# Side-chain swaps in an antibody against shikimate kinase

A phenylalanine on a helix, with charged residues for neighbours, marks this site on shikimate kinase from Desulfurobacteriaceae. The binder is an antibody Fv. All structures and binding effects here are computed, not measured.

Target: MKDKIVLVGFMGSGKTTVGKLLSKVLKIPFVDLDEEIVKRTNMSIPCIFEKFGEERFREIERKTLVEFLLKPKNLVISTGGGAPTYKNNMELINKNSVSVYLKTDFEKLWERISKDSNRPLVRLGKEKVRDLLKRRLSHYEKAKIIIRTDELTPEEVVKKILPEVS

Starting binder: VH: QVQLQESGPGLVKPSETLSLTCTVSGGFSEYYYWSWIRQPPGKGLEWIGYISDSGVADYNPSLRSRVTISVDTSKNQFSLKLSSVTAADTAVYYCARLLVYERGYLAAFDIWGQGTMVTVSS VL: DIQMTQSPSSLSASVGDRVTITCQASQDINKYLNWYQQKPGKAPKLLIYDATNLKTGVPSRFSGSGSGTDFTFTISSLQPEDIATYYCQQANSEHFTFGLGTKVDIK

HC and LC mark the binder's heavy and light chains; residues without either label are the target's. Numbering runs sequentially along each chain rather than following an antibody scheme.

## Trial 1: HC Y33H

Would you keep the HC Y33H variant or drop it?

Result: Drop it; predicted binding suffers badly. In CDR-H1, HC Tyr33 rests against Leu121 and Lys128. With histidine, no reliable bound arrangement emerges. The smaller, more polar ring may cover those side chains poorly.

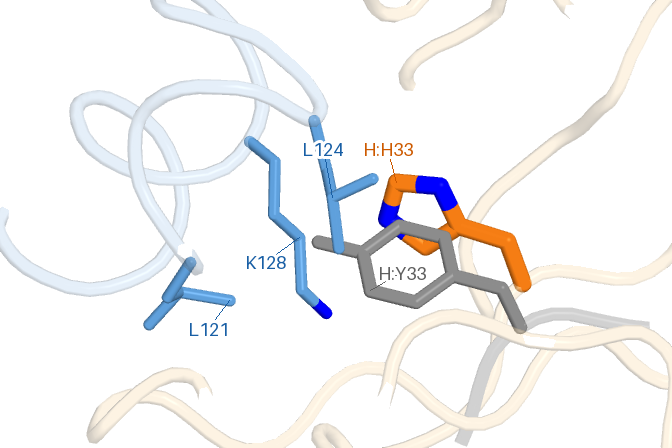
HC Y33H near Leu121, Leu124 and Lys128, with the old side chain gray, the new one orange and target residues blue. Throughout, dashed lines are the polar contacts of just the one model drawn; the description keeps to bonds found in a majority of the models.

## Trial 2: LC Y32E

Quick sanity check on LC Y32E: gain, loss, or wash?

Result: A large predicted loss. LC Tyr32, in CDR-L1, hydrogen-bonds to Asn118 and the Ser117 backbone while lying against Arg123. The glutamate variant cannot be placed with confidence, suggesting that a charge complementary to arginine does not replace the ring's reach and surface.

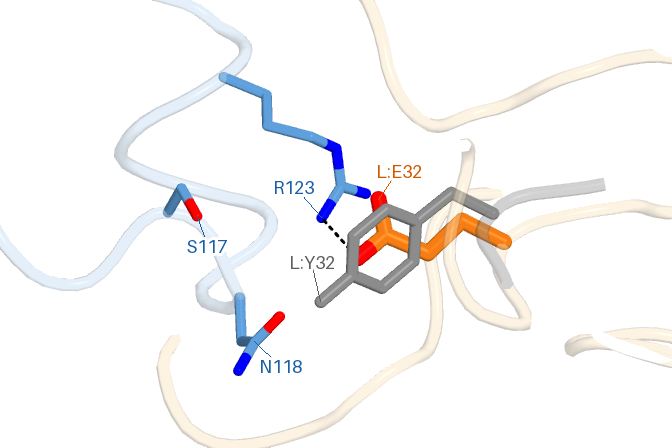
LC Y32E with Ser117, Asn118 and Arg123.

## Trial 3: HC Y105H

Is HC Y105H something I'd regret ordering, binding-wise?

Result: No, it improves predicted binding. HC Tyr105, in CDR-H3, only grazes Pro46, Asn118 and Pro120. Histidine settles against Glu50, where a compact polar ring may suit the carboxylate. This becomes the running best.

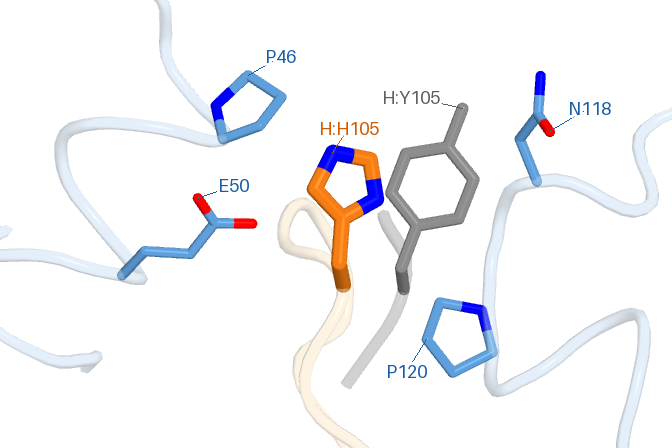
HC Y105H with Pro46, Glu50, Asn118 and Pro120, the old binder overlaid on the new pose.

## Trial 4: HC V100I/A107V

Would you keep HC V100I/A107V or drop it?

Result: Either way; modelled binding hardly shifts. In CDR-H3, HC Ile100 retains Leu121 and Leu124 but trades Pro120 for Lys128. HC Val107 presses on Pro120 and Leu124, which alanine only brushed. The added hydrophobic bulk brings no net benefit, and the running best stands.

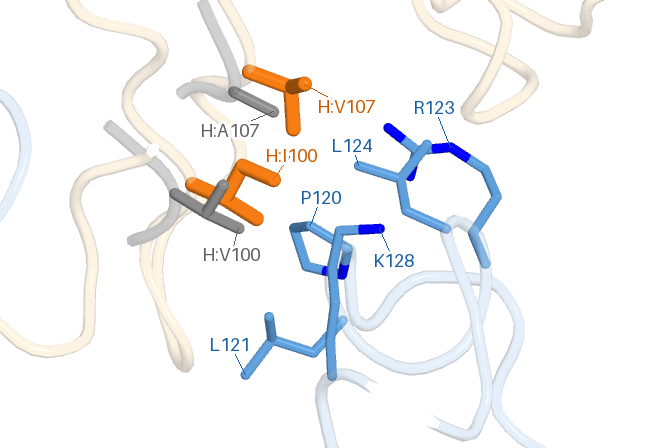
HC V100I/A107V with Pro120, Leu121, Arg123, Leu124 and Lys128.

## Trial 5: HC S52Y

Quick check on HC S52Y: gain, loss, or wash?

Result: A large computed loss. HC Ser52, in CDR-H2, hydrogen-bonds to Asp131 in the running best. Tyrosine leaves no convincing complex, perhaps because the ring has too little room.

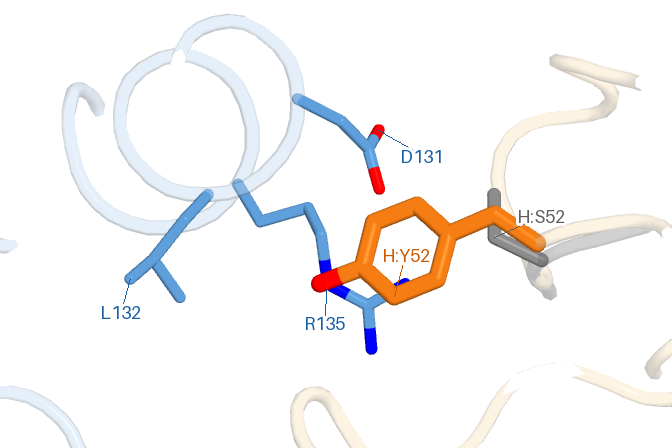
HC S52Y overlaid on the earlier pose, with Asp131, Leu132 and Arg135.

## Trial 6: HC Y33R

Would I regret ordering HC Y33R?

Result: Probably; predicted binding gets much worse. HC Tyr33 lies along Lys128, whereas the arginine variant finds no dependable fit. Replacing an aromatic face with a positive charge beside lysine plausibly costs packing and adds repulsion.

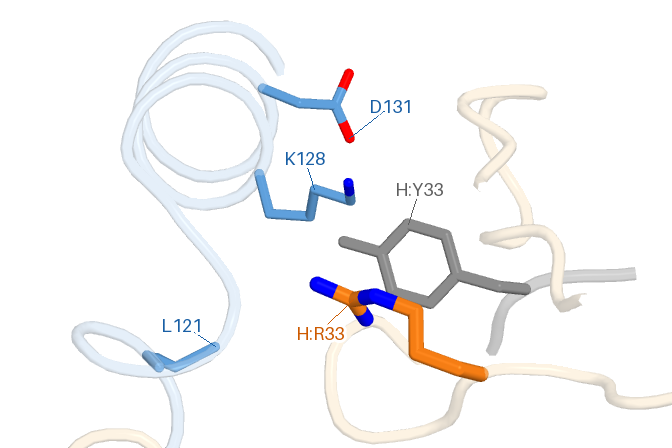
HC Y33R with Leu121, Lys128 and Asp131.

## Trial 7: HC D53V

Keep HC D53V or drop it?

Result: Either way; expected binding is about level. HC Asp53, in CDR-H2, forms a salt bridge with Arg135, which valine scarcely reaches. Hydrogen bonds to Arg58 and Lys128 disappear elsewhere, while LC Tyr49 gains contact with Glu50. The bridge seems dispensable, but the swap is not carried forward.

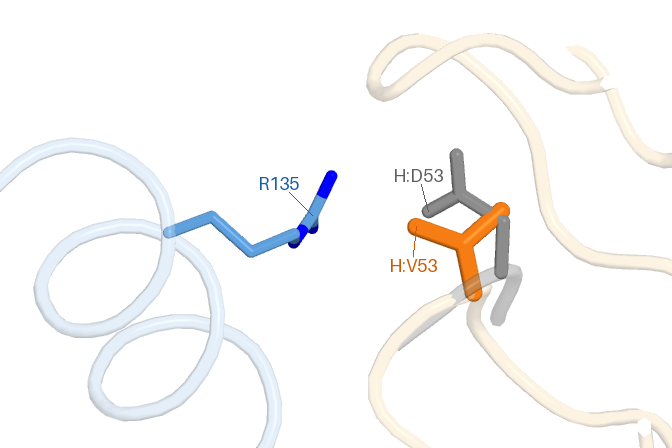
HC D53V with Arg135.

## Trial 8: HC R103W

HC R103W: gain, loss, or wash?

Result: A predicted loss. HC Arg103, in CDR-H3, pairs with Asp34 and leans on Ile45 and Phe49, despite the nearby positive Arg119. Tryptophan rests on Arg119 instead. Relieving that repulsion apparently does not repay the lost salt bridge and packing.

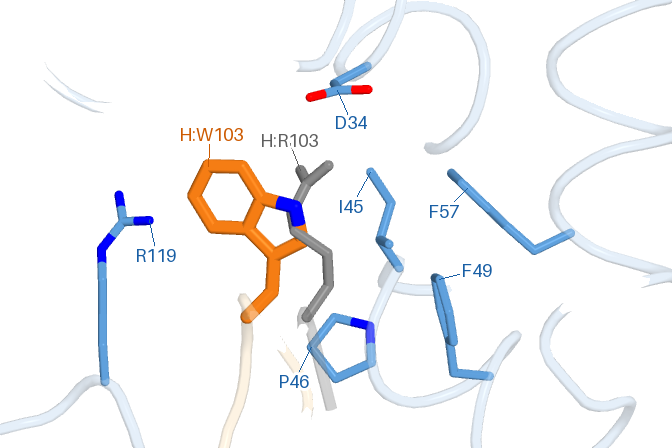
HC R103W with Asp34, Ile45, Pro46, Phe49, Phe57 and Arg119.

## Trial 9: HC V56L/H105Y

Is HC V56L/H105Y an order I'd regret?

Result: No, modelled binding improves, making this the running best. In CDR-H2, HC Val56 touched only Asp131; the longer leucine also reaches Glu127 and Lys128. The restored HC Tyr105 now sits against Pro46 and Glu50, its backbone hydrogen-bonding to the latter.

This design differs from the start only by HC V56L, so leucine appears helpful, probably by covering more of the helix. Whether restoring tyrosine also helps is unresolved.

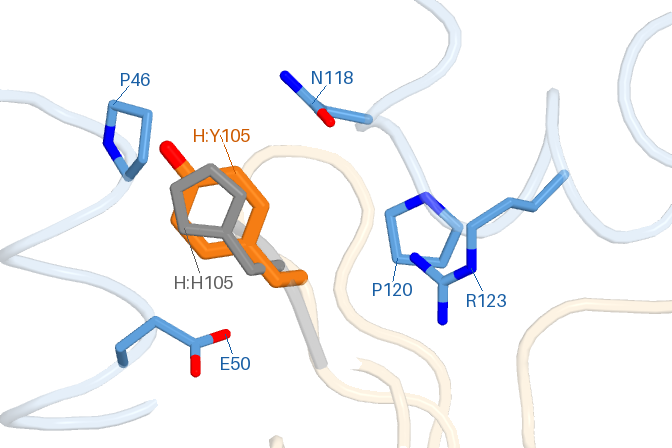
HC H105Y with Pro46, Glu50, Asn118, Pro120 and Arg123.

## Trial 10: HC E102D/Y105V

Would you keep HC E102D/Y105V or drop it?

Result: Drop it; predicted binding suffers. HC Glu102, in CDR-H3, bridges Arg58 and Arg136. The shorter aspartate keeps only the Arg136 bridge, though it touches Met11 and Leu132 and its backbone bonds to Arg119. HC Val105 meets Asn118 in place of Pro46 and Glu50. Either swap, or both, could be responsible.

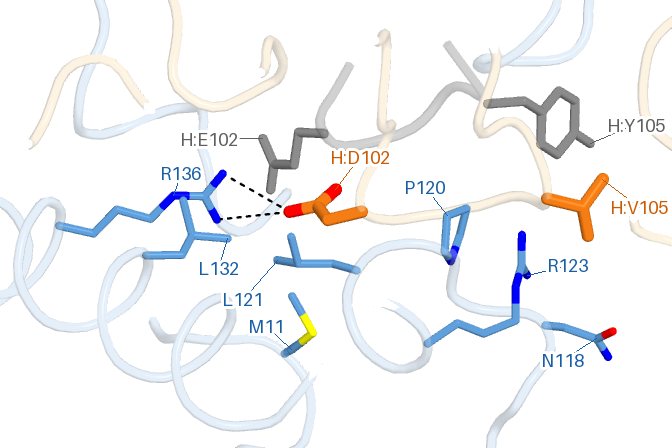
HC E102D/Y105V with Met11, Asn118, Pro120, Leu121, Arg123, Leu132 and Arg136.

## Trial 11: HC Y33W

Quick sanity check on HC Y33W: gain, loss, or wash?

Result: A large predicted loss. The contact between HC Tyr33 and Lys128 gives way to a complex too uncertain to interpret. Since histidine and arginine also fare badly, this position seems to need tyrosine's particular size and shape.

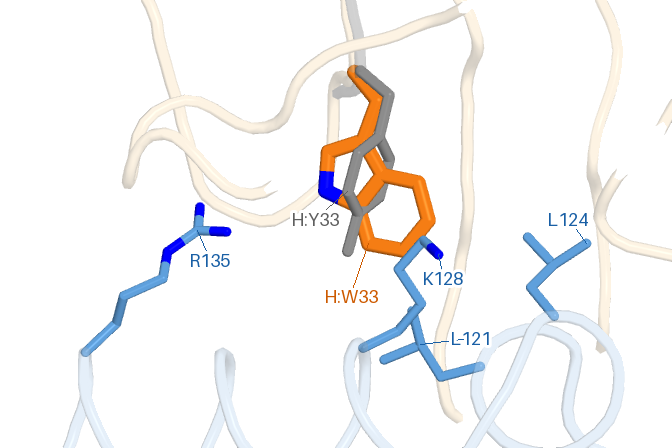
HC Y33W overlaid on the earlier pose, with Leu121, Leu124, Lys128 and Arg135.

## Trial 12: HC S52R/R103N

Would I regret ordering HC S52R/R103N?

Result: Probably; computed binding gets far worse, with no trustworthy placement. HC Ser52 only skims Asp131 and Arg135 in the running best, and arginine may crowd that spot, as suspected for tyrosine. Asparagine lacks the charge and length that HC Arg103 offers Asp34, Ile45 and Phe49. The two effects cannot be separated.

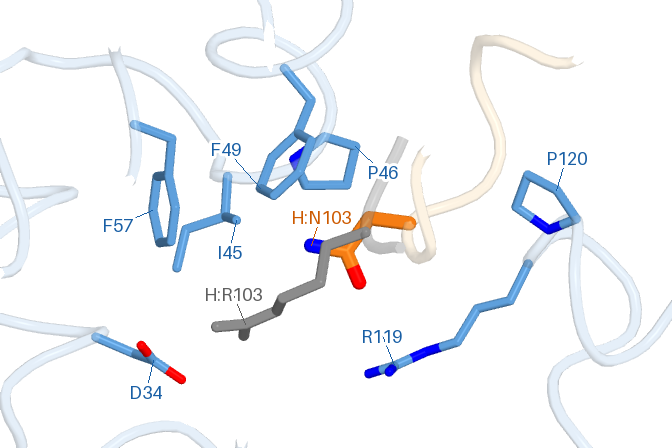
HC R103N overlaid on the earlier pose, with Asp34, Ile45, Pro46, Phe49, Phe57, Arg119 and Pro120.

## Trial 13: HC D58R

Keep HC D58R or drop it?

Result: Either way; predicted binding barely moves. HC Asp58, in CDR-H2, paired with Lys128 at the start but has no stable partner in the running best. Arginine reaches Glu127 without evident benefit, so the position seems tolerant of either charge. The running best stays.

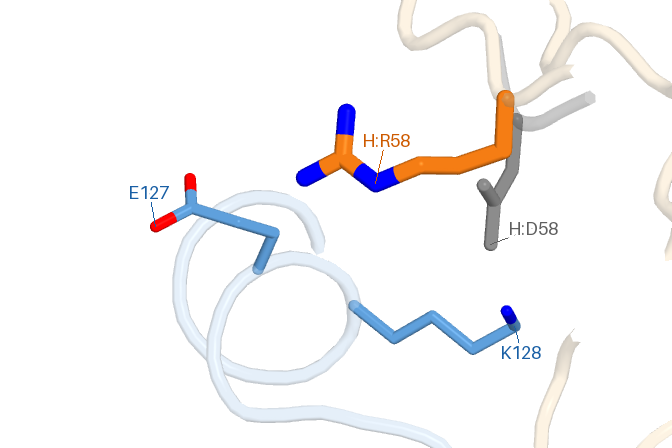
HC D58R with Glu127 and Lys128.

## Trial 14: HC Y31D/D58E

HC Y31D/D58E: gain, loss, or wash?

Result: A predicted gain, and both swaps enter the running best. HC Tyr31, in CDR-H1, hydrogen-bonds to Glu54 and Arg58. Aspartate gives up those bonds and puts a negative charge near Glu54. HC Glu58, like the aspartate before it, has no lasting contact. The contacts do not explain the improvement, and neither swap can be credited alone.

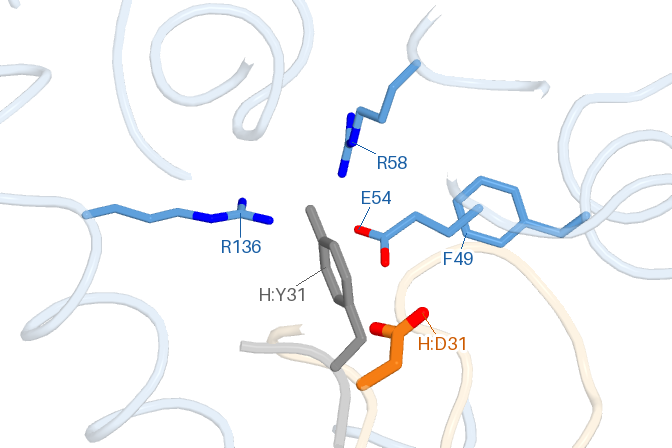
HC Y31D with Phe49, Glu54, Arg58 and Arg136.

## Trial 15: HC Y105K

Is HC Y105K something I'd regret ordering?

Result: Probably; predicted binding falls sharply. Lysine preserves the packing and backbone hydrogen bond with Glu50 but loses Pro46, and HC Ser29 loses its bond to Glu54. Histidine did well without firm Pro46 contact, so the missing aromatic ring may matter more than that one contact.

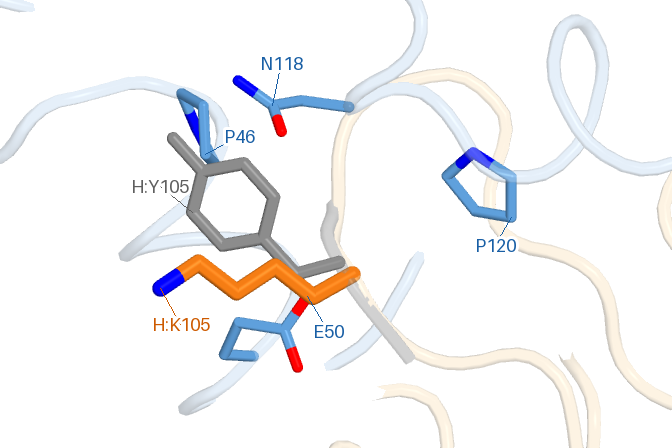
HC Y105K with Pro46, Glu50, Asn118 and Pro120.

## The final design: HC Y31D/V56L/D58E

The overall best comes from trial 14. Its predicted binding is far better than the starting binder's, and its interface is modelled with confidence.

Final binder: VH: QVQLQESGPGLVKPSETLSLTCTVSGGFSEDYYWSWIRQPPGKGLEWIGYISDSGLAEYNPSLRSRVTISVDTSKNQFSLKLSSVTAADTAVYYCARLLVYERGYLAAFDIWGQGTMVTVSS VL: DIQMTQSPSSLSASVGDRVTITCQASQDINKYLNWYQQKPGKAPKLLIYDATNLKTGVPSRFSGSGSGTDFTFTISSLQPEDIATYYCQQANSEHFTFGLGTKVDIK

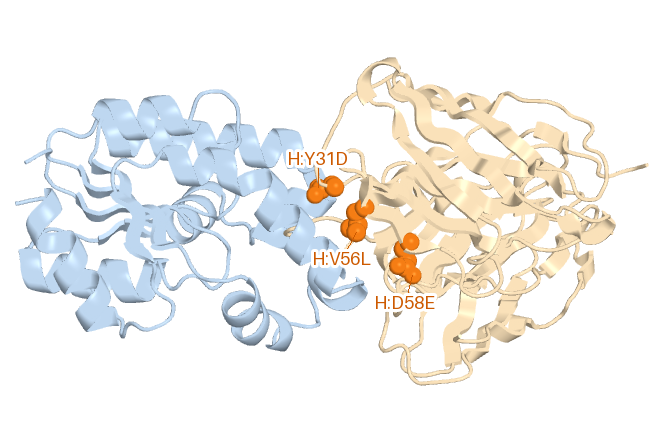
The whole final complex, target pale blue and binder pale orange, with HC Y31D/V56L/D58E as orange spheres.

## What this target wants

The predictions favor aromatic rings at three positions: HC Tyr33 against Lys128, LC Tyr32 against Asn118 and Arg123, and tyrosine or histidine at HC 105 beside Glu50. They also favor long charged side chains, with HC Arg103 reaching Asp34 while touching Phe49 and, less certainly, HC Glu102 linking Arg58 and Arg136.

Leucine suits HC 56, along Glu127, Lys128 and Asp131, while HC Val100 and HC Ala107 suffice for the hydrophobic patch around Pro120. HC Asp31 and HC Glu58 are favored as a pair, for unclear reasons.

The predictions argue against bulk at HC 52, substitutes for HC Tyr33, and trading the rings at LC 32 or HC 105 for a charge merely because an opposite charge lies nearby.